The target is immunity protein 35 of a polymorphic toxin system from Oxalobacteraceae, possibly just one domain of it.

Target sequence: MMISADAAQAMILQFCEGDTQSPRYVKHAIQCCILSERGDYWIIRANSEAYVVHGRSEHCYVGVNAFLLDVLSGKIETVVSGNRVSHYLQDKYDVRDAAGQAYVLEPAFERSDKAAVVRLRQTLACRLPHALALLSPEHRSWLTGQRRVMQWAQRELMANGVATEVMLRPGPGGALHIPEQIWHWDLLLAELKRLPGLV

Starting nanobody, numbered sequentially along the chain: QVQLQESGGGLVQPGGSLRLSCAASGFTFSGYSMRWYRQAPGEEREFVAFISMSGGYTNYADSVKGRFTISRDNGKNTLYLQMNSLKPEDTAVYFCVADDVLDPPSWGQGTQVTVSS

The predicted pose of the binder on its target:
């Protein structure tokens, strides 16, 4: 039986407020309550009543962006400040969908595609043997990490004429892990130049 | 994604009335509590009014109590602010605010209210 929106809100308020008899008690109010796209979580934001209802900015708690409440179990997860709820949910679903596999970024062309090999060489500023090594079975798994990071890297590489695709693989193999802190082209390029290829 | 568009501002005499609207799109409007803020030139943004997701609970800044009424129509995805007995000190740009659970809070562009004789 699915937990109702009203019940979920009450549970989050209790979670935030704790014991009403505590000297540390601070009344909270719900800012929003929305169902996740897959319908498995209530996404709830709450903060002090003084901030939410009365507009007293000095009473705004920081450090928590939102709560996710499982609609069946009522288990509560906290999305900390600095994390977008959309990224947190997408990452959670991507891990679930992967079912223990790894997201890997691989070239979407073969060494027989000479124009693509030239674009790879030019993009990485590398010699032909290195580019061909990156297309070998031993080294064609280039990067691994969160699906959205792999998709971002794919878009950056495509914008530079290097076709790739994000694959699910039983394991990351020899792929280099990159975290979400890799967020612009120069950093991505530096990581790609570290790939174990033949010199 | 989340979009808020305020309207209904204008020039009005002291003692007059205006009704502001905030049209919402790109999100489930009924899942958000809503607020109005205002900002006079050179001032920080000031809380004006709050309304709960269902519209069943409201609260107002002391400076506007009894004169302003916040309301919402969840069927039309629209937030309202009825402003009566307007005073020169109500002159400001008025903003509606929604907390976007997937992104930082979204603000509209604002609508200018000018109260002068």

All structures and binding effects here are model predictions, so experiments could show something different.

## Round 1: positions 53 and 103

p.Met53Tyr/p.Asp103Glu seems to diminish predicted affinity. The binder's Met53, in CDR2, lies against target Ile30, Cys32 and Cys33, while Asp103 in CDR3 only grazes the target. The variant cannot be placed reliably, so there are no new contacts to compare. A rigid ring may fit worse than flexible methionine, but that is a guess. The starting design remains the baseline.

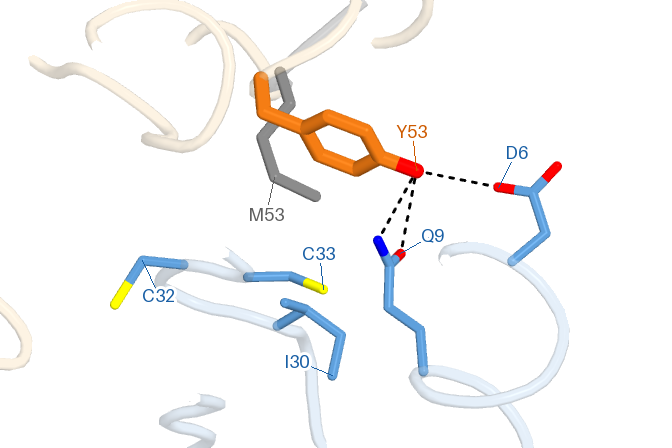
p.Met53Tyr near target Ile30, Cys32 and Cys33, with the old side chain gray, the new one orange and target residues blue. Here and below, any dashes link polar atoms that lie close in one sampled model; a bond that most other predictions lack is treated as absent in the text.

## Round 2: position 102

Here's the takeaway for p.Leu102Glu: predicted binding improves. Leucine in CDR3 simply rests on target Val85 and Ser86. Glutamate sits against Arg84 and Val85, hydrogen-bonds to the backbone of Val85 and Ser86, and also bonds to the Ser86 side chain. Exposed backbone NH groups at the start of a helix suit a carboxylate, which likely explains the gain. Although the binder's Val101 loses its packing against target Arg45, this becomes the baseline.

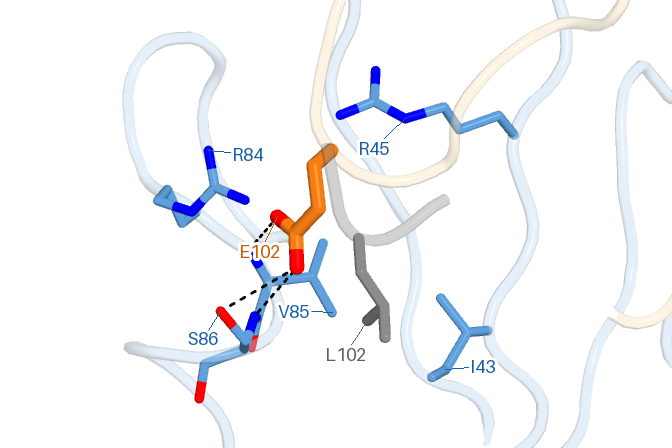
p.Leu102Glu beside target Arg84, Val85 and Ser86.

## Round 3: positions 33, 99 and 103

With p.Ser33Thr/p.Asp99His/p.Asp103Glu in place, modelled binding is stronger than for the baseline. Thr33 in CDR1 keeps serine's hydrogen bonds to the target's Gln31 backbone and adds packing there. His99 in CDR3 preserves aspartate's contacts with Gln31 and also reaches target Tyr51. Position 103 makes no lasting contact either way.

Elsewhere, the binder's Arg35 gains a hydrogen bond to the Tyr51 backbone, and its Phe47 leaves target Val53. Fuller packing around Gln31 may help, though no single change can be credited. All three carry forward.

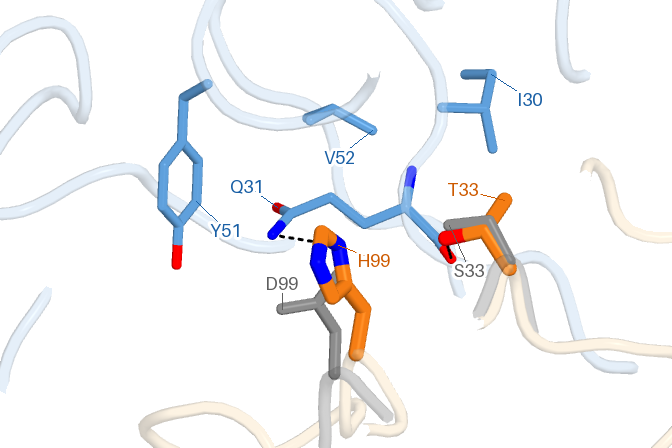
p.Ser33Thr/p.Asp99His around target Gln31 and Tyr51.

## Round 4: positions 57 and 100

p.Tyr57Arg/p.Asp100Thr probably improves binding, going by the prediction. In CDR2, arginine's long stem covers target Val53 as tyrosine did, while its charged tip forms a new salt bridge with Glu49. Position 100 in CDR3 only brushes target Cys32 and Arg45, before and after. The bridge is the likelier cause, but it is not tested alone. Both changes join the baseline.

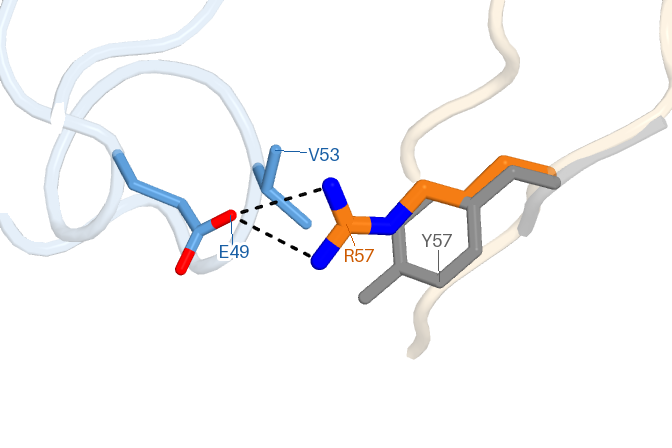
p.Tyr57Arg with target Glu49 and Val53.

## Round 5: positions 101 and 102

Bottom line on p.Val101Ile/p.Glu102His: poorer predicted binding. Ile101 covers the same hydrophobic patch as valine (target Ile34, Ile43 and Val85), and the backbone hydrogen bond to target Arg45 shifts to the binder's Thr100. His102 holds no steady contact, so glutamate's hydrogen bonds disappear, which I suspect is the main cost. The binder's His99 and Glu103 also lose packing. Neither change is kept.

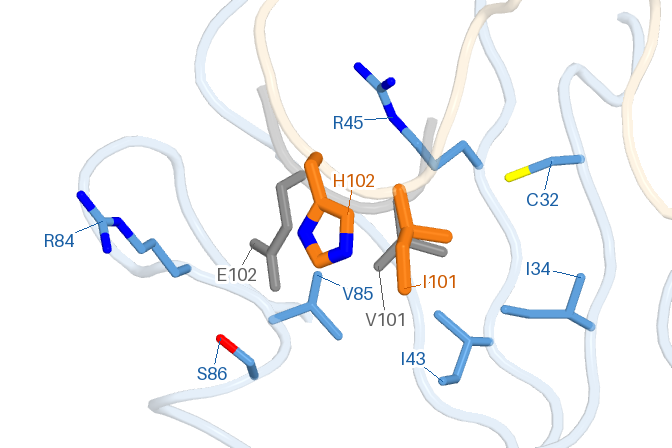
p.Val101Ile/p.Glu102His near target Ile34, Ile43, Val85 and Ser86.

## Round 6: positions 53 and 102

Carrying p.Met53Leu/p.Glu102His, the modelled complex appears less stable than the baseline. Branched leucine only skims the target strand from Ile30 to Cys33, where methionine fits closely. His102 hardly reaches target Ser86 and again fails to replace glutamate's hydrogen bonds. The binder's His99 also lets go of target Gln31, and its Arg57 comes near the like-charged target Lys27. Either change could be responsible, and the baseline stays.

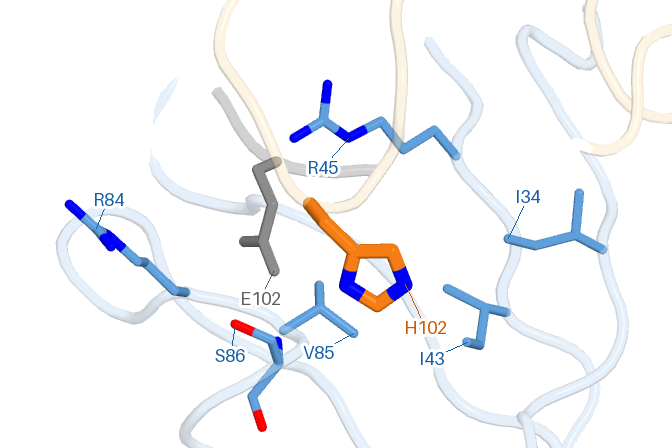
p.Glu102His beside target Arg84, Val85 and Ser86.

## Round 7: positions 50, 101 and 102

p.Phe50Met/p.Val101Ala/p.Glu102Ser seems to diminish predicted affinity sharply. In the baseline, CDR2's Phe50 covers target Val52 and Val53, Val101 fills the hydrophobic patch, and Glu102 bonds to Val85 and Ser86. The variant has no dependable modelled position on the target. Trimming these anchors together plausibly removes too much, though their shares cannot be separated. All three changes are dropped.

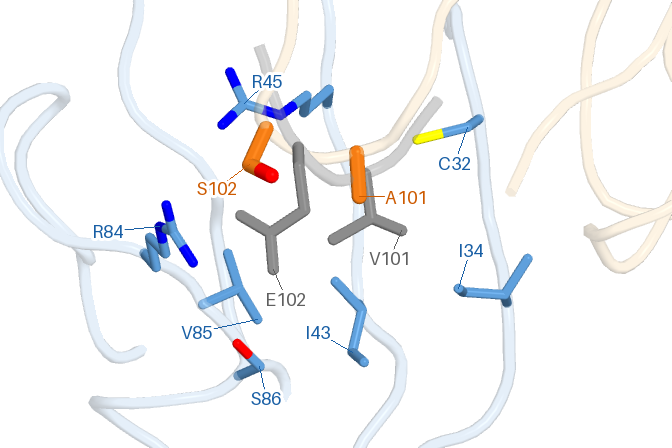
p.Val101Ala/p.Glu102Ser near target Ile34, Ile43, Val85 and Ser86.

## Round 8: positions 32 and 101

Here's the takeaway for p.Tyr32Ser/p.Val101Ile: modelled binding improves. Serine in CDR1 gives up most of tyrosine's contact with target Cys32 and Ile34, but the binder's Thr28 now meets Ile34. Ile101 retains valine's contacts and may fill the patch better with its extra carbon.

The binder's Glu102 gains a salt bridge with target Arg84, while Glu103 loses one with Arg45. Both changes enter the baseline. Ile101 also appeared in round 5, so this result points to His102 as the trouble there.

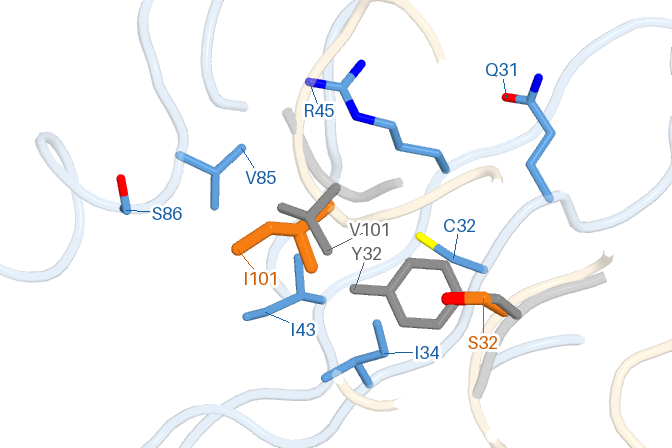
p.Val101Ile/p.Tyr32Ser around target Cys32, Ile34, Ile43 and Val85.

## Round 9: positions 50 and 100

With p.Phe50Ile/p.Thr100Val in place, predicted binding is far weaker than for the baseline. Ile50 still touches target Val52 and Val53, and Val100 is as peripheral as threonine. The binder's Arg57 comes off Val53, its Ile101 picks up target Cys32, and the Glu102–Arg84 bridge gives way to Glu103–Arg45.

These shifts hardly explain such a large drop. Both variants lacking Phe50 fare very badly, so I infer that its broad ring matters, although neither isolates it. The baseline stands.

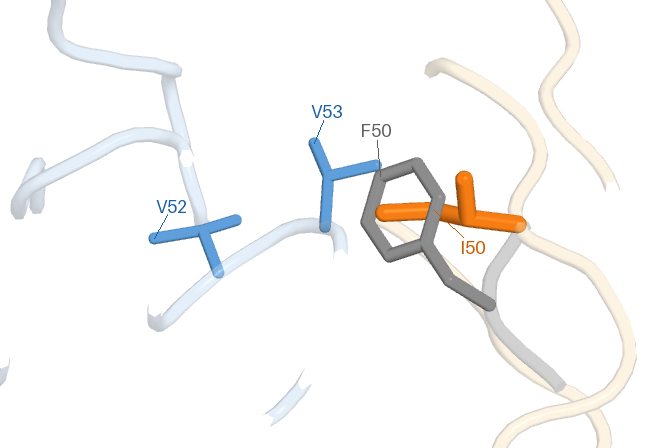
p.Phe50Ile against target Val52 and Val53.

## Round 10: positions 32 and 100

p.Ser32His/p.Thr100Asp probably impairs binding, according to the model. His32 makes firmer contact with target Cys32 than serine does, and Asp100 stays marginal. The binder again trades Glu102's bridge to target Arg84 for Glu103's to Arg45. The contacts offer no clear cause, but both changes reverse the direction of earlier gains, restoring a ring at 32 and an acid at 100. Neither is kept.

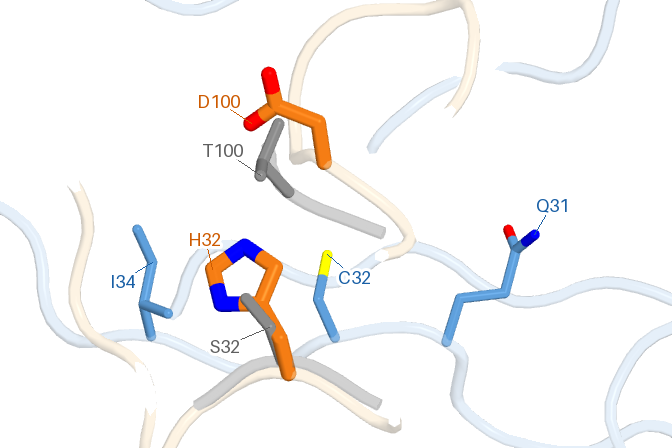
p.Ser32His/p.Thr100Asp near target Gln31, Cys32 and Ile34.

## Round 11: position 101

Bottom line on p.Ile101Tyr: predicted binding is essentially unaffected. Tyrosine covers target Ile34, Ile43 and Val85 and keeps the backbone hydrogen bond to Arg45, which also gains a salt bridge from the binder's Glu103. The patch apparently accepts an aromatic ring without rewarding it. The baseline keeps Ile101.

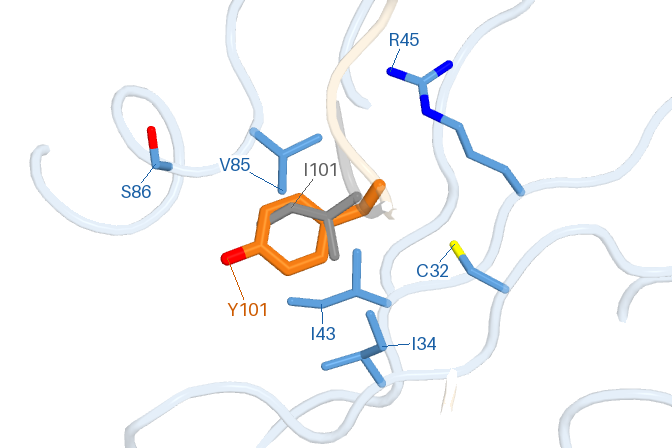
p.Ile101Tyr against target Ile34, Ile43 and Val85.

## Round 12: position 100

Carrying p.Thr100Trp, the modelled complex appears about as stable as the baseline. Even tryptophan only grazes target Cys32 and Arg45, suggesting that this side chain lies largely outside the interface. The binder's Glu103 gains a bridge to Arg45, while its Ile101 slips off target Val85. Thr100 stays.

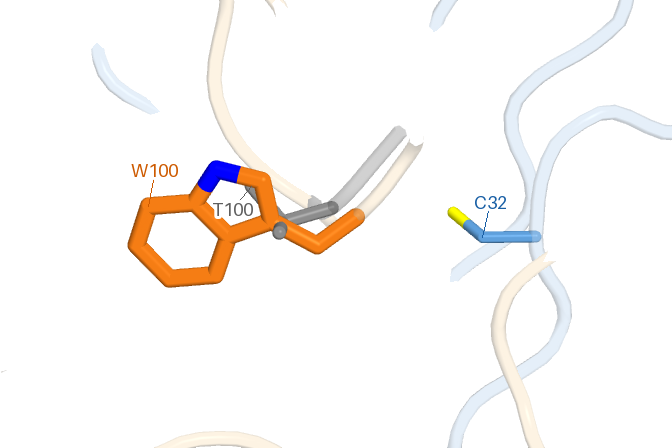
p.Thr100Trp near target Cys32.

## Round 13: position 103

p.Glu103Asp seems to leave predicted affinity intact. The shorter acid leans on target Arg45 just as glutamate does, so reach appears to matter little here. The baseline keeps Glu103.

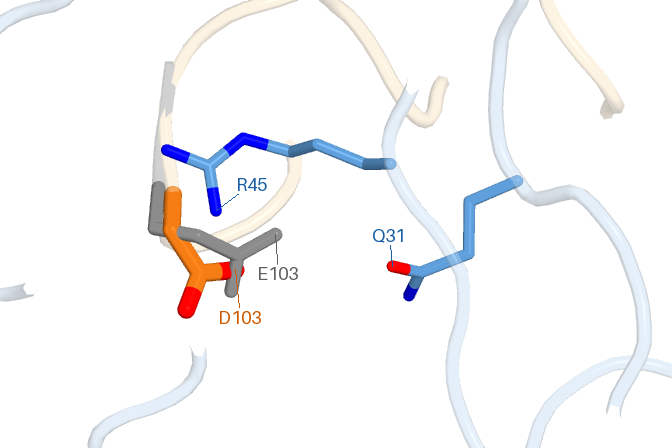
p.Glu103Asp beside target Arg45.

## Round 14: position 57

Here's the takeaway for p.Arg57Lys: computed binding holds steady. Lysine also offers a long stem for target Val53 and a positive tip for Glu49, preserving both contacts. The binder's Glu102 loses its bridge to target Arg84 at no evident cost, so that bridge alone is unlikely to explain rounds 9 and 10. Arg57 is retained.

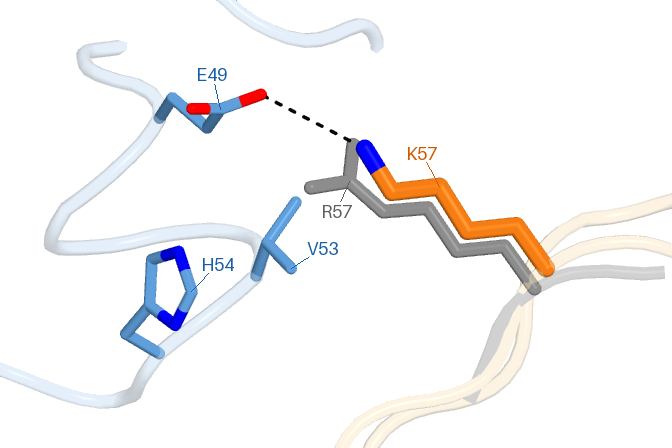
p.Arg57Lys with target Glu49 and Val53.

## Round 15: positions 28 and 103

With p.Thr28Gln/p.Glu103Gln in place, predicted binding is about the same as for the baseline. Gln28 in CDR1 still touches target Ile34 and adds a hydrogen bond to the Leu35 backbone. Neutral Gln103 rests on target Arg45 as the acid does. Unless the effects cancel, neither the new bond nor the lost charge counts for much. The baseline is unchanged.

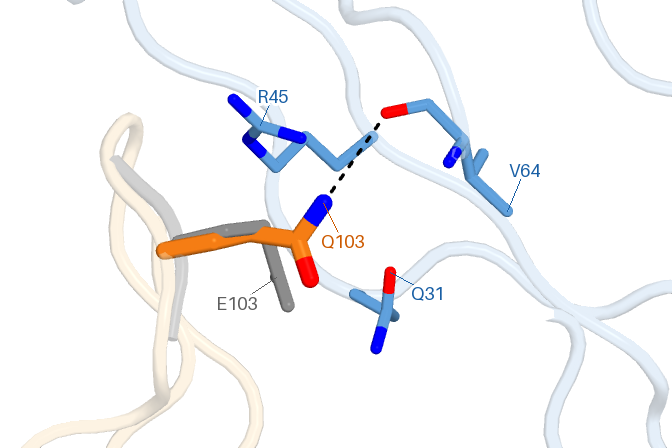
p.Glu103Gln beside target Arg45.

## What this target wants

The best design is the round 8 baseline, predicted to bind far better than the start, with a confidently modelled interface. It carries p.Tyr32Ser/p.Ser33Thr/p.Tyr57Arg/p.Asp99His/p.Asp100Thr/p.Val101Ile/p.Leu102Glu.

Including p.Asp103Glu as well, its full sequence is: QVQLQESGGGLVQPGGSLRLSCAASGFTFSGSTMRWYRQAPGEEREFVAFISMSGGRTNYADSVKGRFTISRDNGKNTLYLQMNSLKPEDTAVYFCVAHTIEEPPSWGQGTQVTVSS

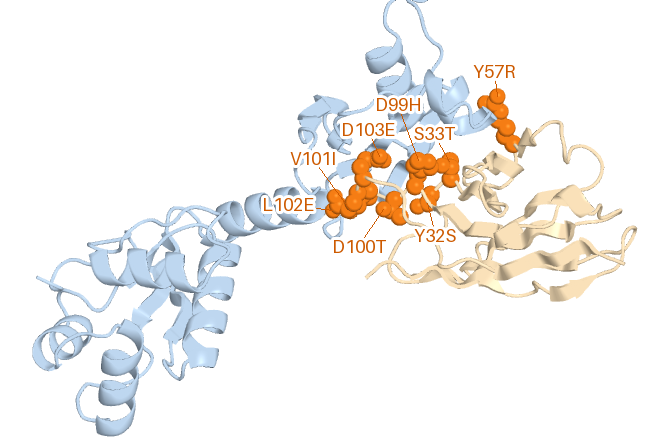
The whole final complex, with the target pale blue, the binder pale orange and side chains that differ from the start as orange spheres.

The predictions favor glutamate at binder position 102, hydrogen-bonding to target Val85 and Ser86, which is the only gain traced to a single change. Next door, they favor isoleucine or tyrosine at 101, covering target Ile34, Ile43 and Val85.

On the target helix bearing Glu49 and Val53, the preferred arrangement is a long, positive side chain at binder position 57 alongside Phe50, supported by the untested Phe47 and Asn59. Along the target's Ile30 to Cys33 strand, the binder's Gly31 and Thr33 pair backbone to backbone, Met53 supplies packing, and His99 bonds to Gln31. Binder positions 28, 100 and 103 look more forgiving.

The predictions argue against replacing Phe50, Met53 or Glu102, shrinking 101 to alanine, or combining His32 with Asp100, though each of these warnings rests on variants with several changes.